Client: A phenylalanine on one of the target's strands touches three binder side chains at once. The target is a VOC domain-containing protein from Bacteroidota, possibly just one domain of it, and the binder is an 82-residue minibinder.

Target sequence: MRKIEHIGIAVKNLETSNQLFEKLLGTPAYKMEEVASEGVKTSFFMNGPNKIELLEATNPDSPIAKFLEKKGEGIHHIAFDVEDIVSEIARLKEEGFTVLNETPKKGADNKLVAFLHPKGTNGVLVELCQEIRE

Starting binder: SGYWAQLMIFTLLWVFGDDNEEFRDFIREMKELASKADELDEAEIEEIKERMFDFIKEFQPNMSDESGDEAAEALFDYLRNQ

Co-folded model of the target and the binder:
């Protein structure tokens, strides 16, 4: 693993939390994105080489809404930038982690992604992401 | 996008996997079927994925069919490798 790429934080109200995180980080969100088909709206903040992503549910059936009901507001996932996601998956399986998708899938922003089950990582949903270089 | 579908289905697994009896029982059944995927033909595998799609759609009725297909594919791949 090379660095933290981003931290995703589930929030109840994006408008309120955008103002809070602007004060906290000293900069406004640089992008907002809604993925209605997945029931999520996201605000993106830069913090040095890392991103902070605030996640709001857009309807009560959203998995983010269910997360908020059971766990409250807070860290939803941590994404790590990796140089070689195939090698990292193999290494992490050897170390005994539960990899949710053993074949990396194409994700957002021209990246390959995989996830680890939170039970094996102290209740943290871990994402691995690799930039696809052309 | 395939990313959000994956993130969302794994969120549901995390939230409901131990705390929702219907969800847990369905996952247990699907894991047993998917773990035998090497013994199944393509039509049998598609039937299992269709059952997963229908179940996910019950929990996320506003999900598009494309997102549901991606979520079912991700869930099947996960459970077959358990």
């Amino acid at each position: 693993m090379r660095k933290i790429e981003h931290i995703g934080i589930a929030v109840k109200n994006l408008e309120t939390s955008n103002q809070l995180f602007e004060k906290l980080l000293g900069t406004p969100a640089y992008k907002m994105e809604e993925v209605a088909s997945e029931g999520v709206k996201t605000s993106f903040f830069m913090n040095g080489p890392n991103k902070i992503e605030l996640l709001e549910a857009t309807n009560p059936d959203s998995p983010i809404a269910k997360f908020l009901e059971k766990k409250g507001e807070g860290i939803h996932h941590i994404a790590f930038d990796v140089e070689d996601i195939v090698s990292e998956i193999a290494r992490l399986k050897e170390e005994g982690f539960t990899v949710l998708n053993e074949t990396p899938k194409k994700g957002a922003d021209n990246k390959l992604v995989a996830f680890l089950h939170p039970k094996g990582t102290n209740g943290v949903l871990v994402e691995l992401c690799q930039e696809i270089r052309e | 996008s395939g990313y959000w579908a994956q993130l969302m289905i794994f969120t549901l697994l995390w939230v409901f996997g131990d705390d929702n009896e219907e969800f847990r029982d369905f996952i247990r059944e699907m894991k047993e079927l998917a773990s035998k995927a090497d013994e199944l033909d393509e039509a049998e595998i598609e039937e299992i994925k269709e059952r997963m799609f229908d179940f996910i759609k019950e929990f996320q009725p506003n999900m598009s069919d494309e997102s549901g297909d991606e979520a079912a594919e991700a869930l099947f791949d996960y459970l077959r490798n358990q």

How do they meet?

Consultant: That phenylalanine is F115, met by binder Y3, L7 and F10. They belong to helix 1, which supplies most of the interface and also lies against the target helix bearing P63, K66 and F67. All structures and binding effects discussed here are computed predictions, with no measurement behind them. Each design is built on the running best and compared with it.

Client: What does S1Q + W4Y + M63N do to the starting binder?

Consultant: Predicted affinity decreases. In helix 1, W4 rests on target V35, E38, V40 and L55. The smaller tyrosine adds a hydrogen bond to target T42 but loses L55, while the two new loop residues only graze the target. Reduced nonpolar coverage may be the cost, though the three mutations are not separated.

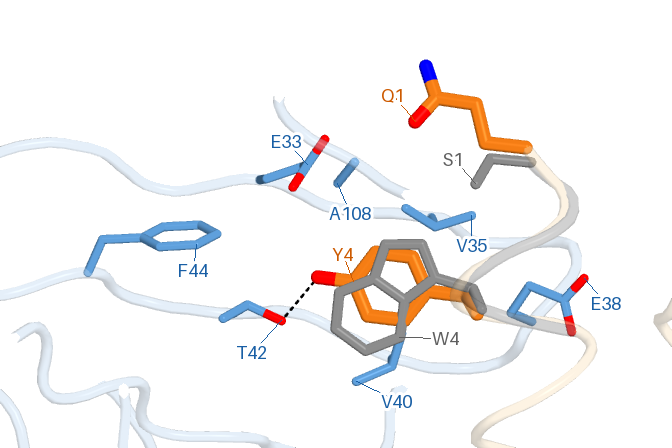
W4Y and S1Q with target V35, E38, V40 and T42; old side chains are gray, new ones orange and target residues blue. These views use one predicted model apiece and draw its polar contacts as dashes; the text goes by what most predictions agree on, which may be fewer bonds.

Client: And Q6->M, in helix 1?

Consultant: The modelled interface improves, and this becomes the running best. Glutamine hydrogen-bonds to target N101 and lies against K105. Methionine gives up the bond but touches both residues and adds F115. A flexible, nonpolar side chain probably suits the edge of that aromatic patch better than an amide.

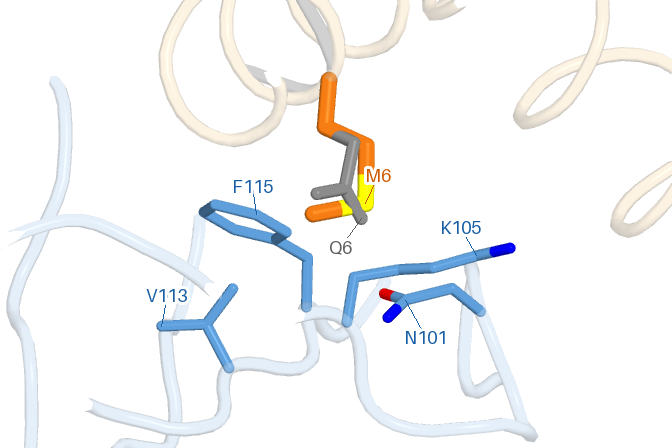
Q6->M beside target N101, K105, V113 and F115.

Client: How does D18->L + Q60->G + S64->A fare?

Consultant: It scores far below the running best. Beforehand, binder loop residue Q60 rests on target P63, while D18 and S64 only brush target K119 and S37, respectively. Afterwards the binder cannot be placed reliably, so its new contacts are unknown. Glycine may loosen the loop and leucine removes a charge near a lysine, but neither can be singled out.

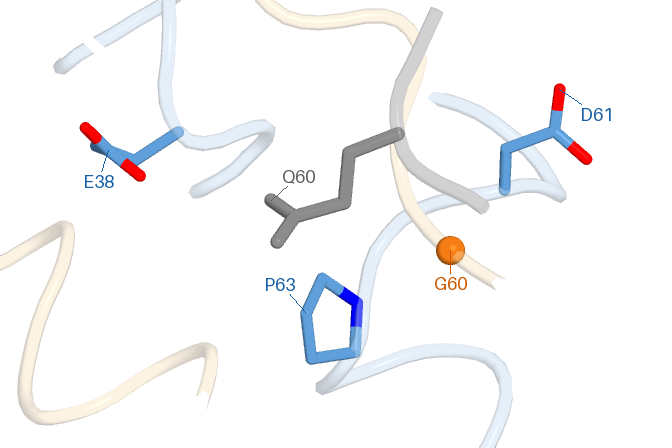
Q60->G with target E38, D61 and P63.

Client: What about M6->S + T11->I + V15->W, all in helix 1?

Consultant: A large predicted loss follows, with no trustworthy arrangement of the complex. In the running best, M6 covers target N101, K105 and F115, T11 hydrogen-bonds to target H76, and V15 sits against target K66, F67 and K70. Serine offers less surface, isoleucine lacks the hydroxyl, and tryptophan may be too bulky. Any of these could contribute.

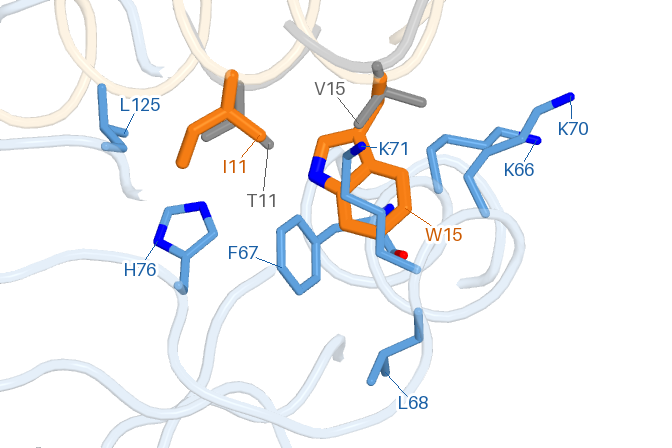
V15->W and T11->I, laid onto the earlier design's pose, with target K66, F67, K70, K71 and H76.

Client: What happens with L7->I?

Consultant: The modelled interface deteriorates. This helix 1 leucine reaches target H76 and F115, whereas isoleucine keeps only F115. Binder M8 also loses target I64, and binder V15 loses K66. The two side chains are equal in size, so shape is the likely cause: branching next to the backbone seems to fit less well here.

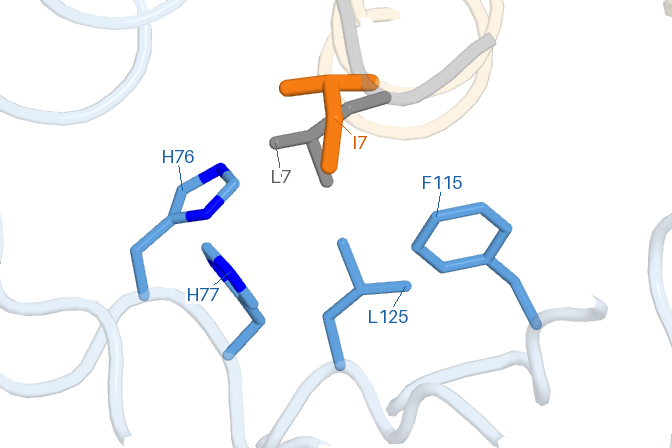
L7->I among target H76, H77, F115 and L125.

Client: And W4->F + M8->F + F10->Y?

Consultant: Predicted affinity decreases sharply. Binder position 4 loses target V40 and L55, and position 8 keeps P63 but loses I64. Tyrosine at 10 retains the same partners, target L100, N101 and F115. The lost packing points toward positions 4 and 8, and again a smaller ring at 4 misses L55, but that blame is an inference.

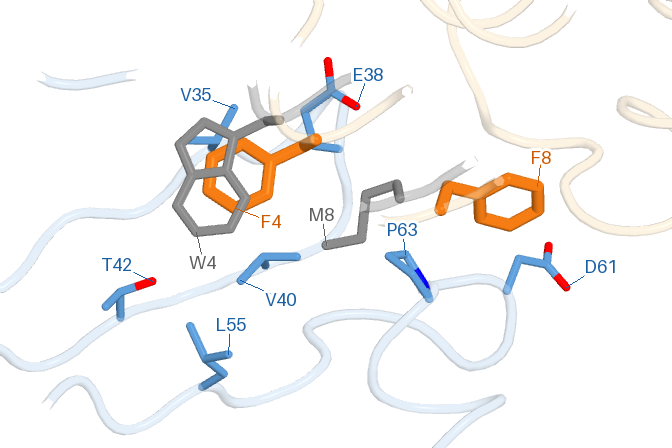
W4->F and M8->F with target V35, E38, V40, L55 and P63.

Client: What does F16->Y do?

Consultant: The design scores about level with the running best, so the mutation is not kept. Either ring, late in helix 1, leans on target K66. A hydrogen bond appears elsewhere, from binder S67 to target S37, without evident benefit.

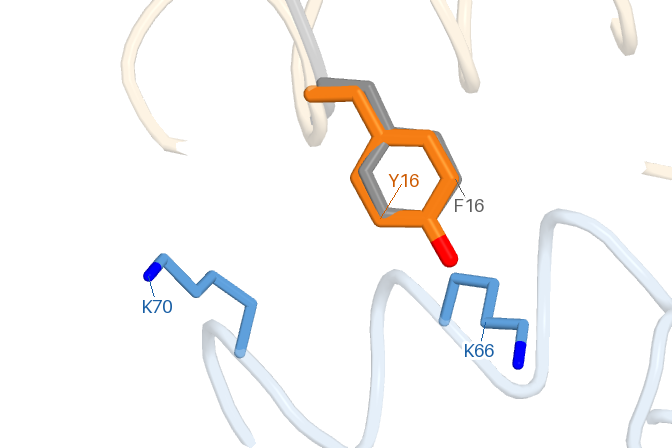
F16->Y near target K66 and K70.

Client: How about F59->P, in binder helix 3?

Consultant: It brings a large predicted loss. Both residues merely skim target D61, and binder P61 loses its packing there. So small a change in contacts hardly explains the result. Proline lacks the backbone hydrogen that a helix uses for bonding, so it may distort helix 3 and the following loop.

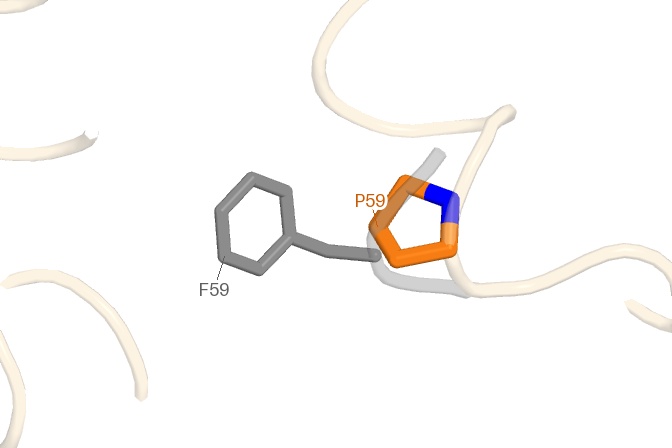
F59->P, with no target residue close enough to be drawn.

Client: And E73->Q, in helix 4?

Consultant: Predicted affinity is essentially unchanged, and E73 stays. Neither side chain makes a lasting contact with the target, which is probably why removing the charge matters so little.

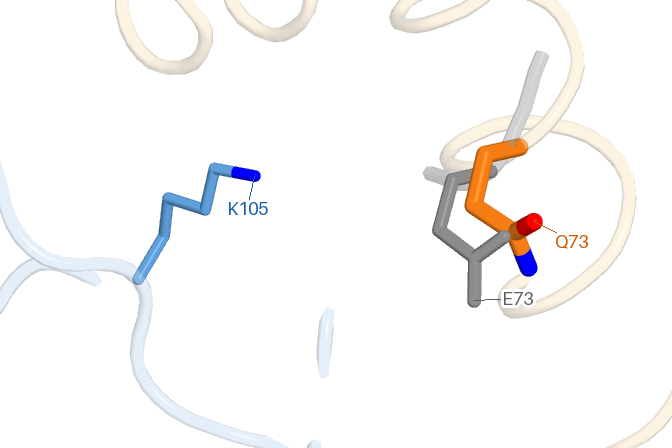
E73->Q shown with target K105.

Client: What comes of V15->I?

Consultant: Predicted affinity increases, and I15 joins M6 in the running best. Valine touches target K66, F67 and K70; isoleucine keeps the first two and trades K70 for K71. Binder M8 also gains target V40, and binder T11 gains F67. One extra carbon plausibly fills the space between helix 1 and the target helix more snugly, where lysine stems offer nonpolar surface alongside the ring.

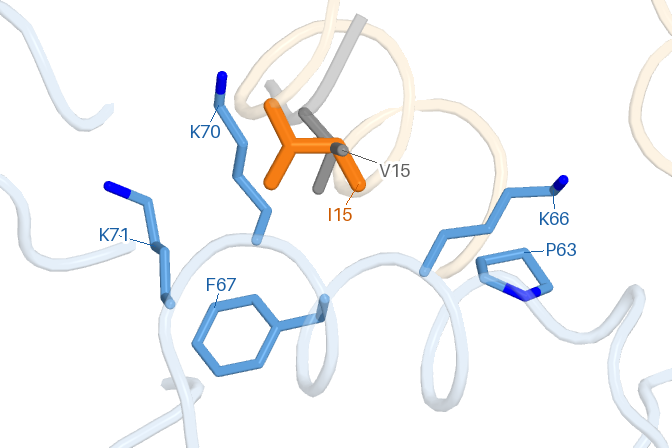
V15->I facing target P63, K66, F67, K70 and K71.

Client: What about Y3->F, early in helix 1?

Consultant: The modelled interface deteriorates greatly. The ring still lies against target G107, V113, F115 and E127, but the hydrogen bond to E127 is gone. Since only a hydroxyl is removed, that bond appears very important. Phenylalanine may leave the carboxylate partly shielded from water without supplying a partner.

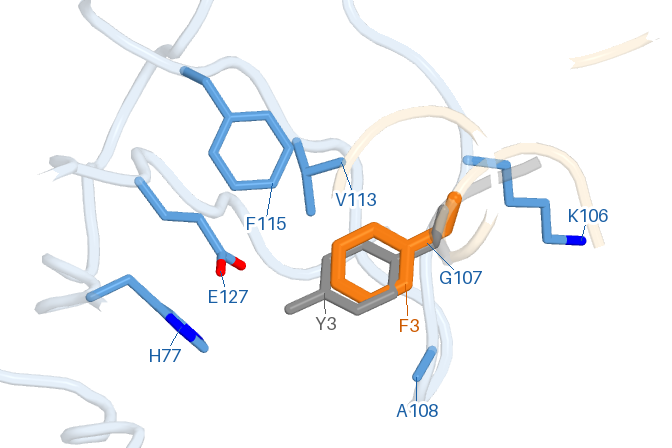
Y3->F with target H77, G107, V113, F115 and E127.

Client: How does F16->Y behave now that I15 is present?

Consultant: Again the prediction hardly moves, and F16 remains. Both rings contact target K66, so the added hydroxyl seems to find nothing useful to do, whichever neighbour it has.

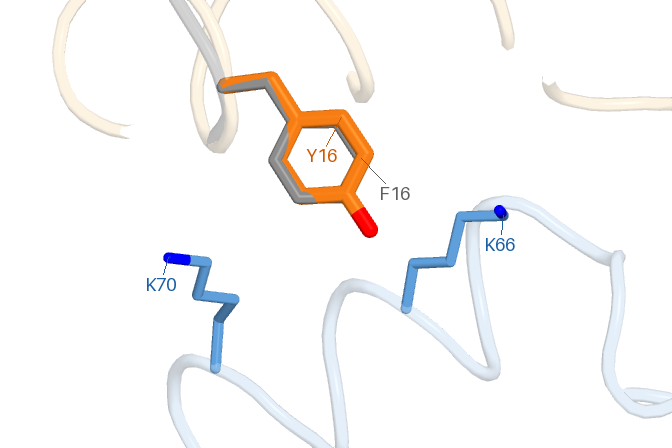
F16->Y in the I15 binder, with target K66 and K70.

Client: And F10->M + F59->I + Q60->M?

Consultant: This design scores far below the running best. Methionine at 10 keeps target L100 and F115 and exchanges N101 for L125, while binder positions 59 and 60 keep their partners. Binder M8 loses target V40, and binder D18 loses a salt bridge to K119. New contacts from binder T11 and I15 do not compensate. Losing the rings at 10 and 59 could weaken the interface or the binder's own fold, but the cause is unresolved.

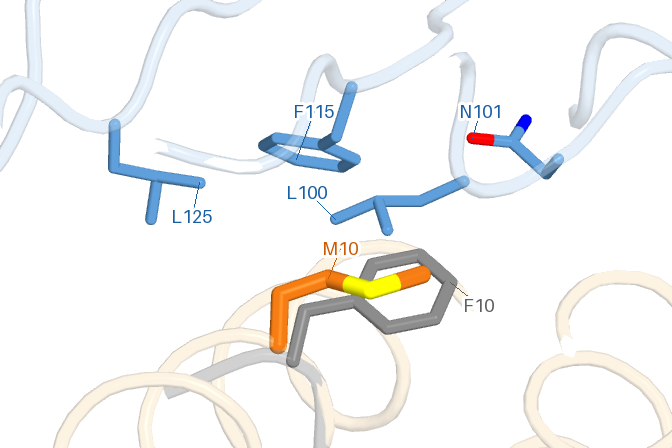
F10->M against target L100, N101, F115 and L125.

Client: What does F59->Y do by itself?

Consultant: There is no clear predicted gain or loss, and F59 is retained. Both rings make only glancing contact with target D61 and K66. Taken with the proline and isoleucine designs, this suggests that an aromatic residue here supports the binder's own structure.

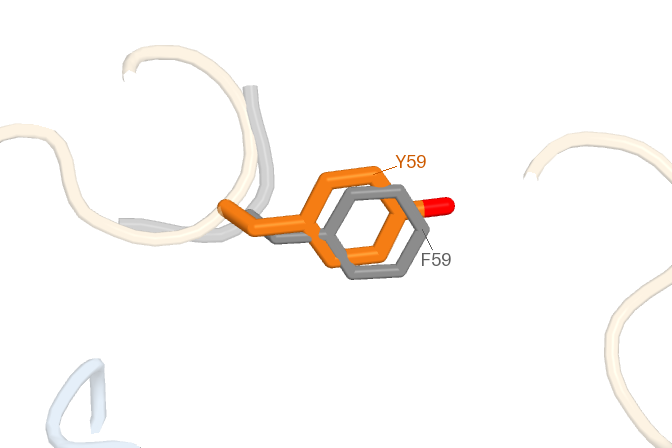
F59->Y, with no target residue near enough to appear.

Client: How does F10->Y + Q60->N + D77->E compare?

Consultant: It scores above the running best, and all three mutations are carried forward. Y10 keeps target L100 and F115, although both it and binder M6 lose N101. N60 rests on target P63 as glutamine does. Position 77, in helix 4, has no stable target contact on either side of this change. The contacts do not explain the gain, and no single mutation can take the credit.

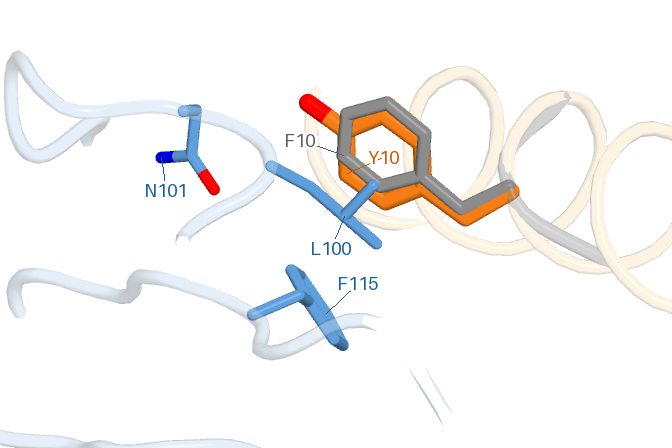
F10->Y next to target L100, N101 and F115.

Client: And Y10->F + F16->Y + M52->I?

Consultant: Predicted affinity stays about the same, so the running best stands. Binder F10 and M6 regain target N101, and the backbone of binder A5 gains a hydrogen bond to target E38. Position 16 still meets target K66, and position 52 in helix 3 has no persistent target contact. Either ring thus seems acceptable at 10, unless the accompanying mutations mask a difference.

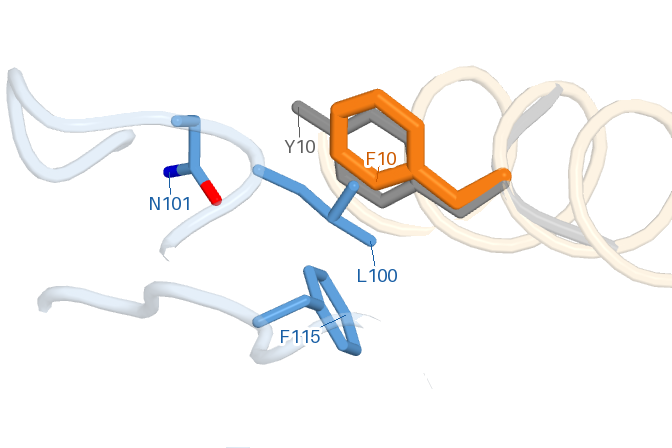
Y10->F with target L100, N101 and F115.

Client: Which design is best overall?

Consultant: The one carrying Q6->M + F10->Y + V15->I + Q60->N + D77->E. It scores far above the start, and its interface is predicted with confidence.

Its sequence: SGYWAMLMIYTLLWIFGDDNEEFRDFIREMKELASKADELDEAEIEEIKERMFDFIKEFNPNMSDESGDEAAEALFEYLRNQ

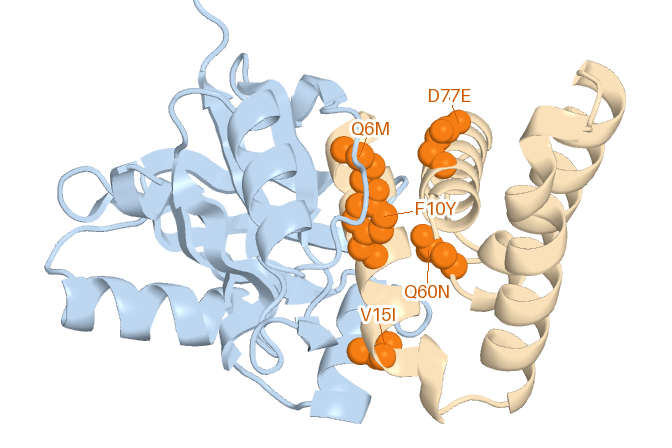
The whole final complex, with the target pale blue, the binder pale orange and side chains that differ from the start as orange spheres.

Client: So what does this target want from a binder?

Consultant: The predictions favor a largely nonpolar helix with a few well-placed polar groups. Single mutations give the clearest evidence: tyrosine at binder position 3 to hydrogen-bond with target E127, methionine at 6 to reach F115, leucine at 7 to span H76 and F115, and isoleucine at 15 against F67 and the nearby lysines.

Combined mutations suggest, less firmly, keeping binder W4 over target V40 and L55, M8 on P63 and I64, T11 bonded to H76, and phenylalanine or tyrosine at 10 on L100 and F115. Binder W14 lies across target F67, K71, H76, P118 and L125, but is never varied. Either phenylalanine or tyrosine serves at binder positions 16 and 59.

The predictions argue against removing the hydroxyl at 3, branching next to the backbone at 7 and placing proline at 59. More tentatively, they also disfavor shrinking the ring at 4 or giving up the ring at 10.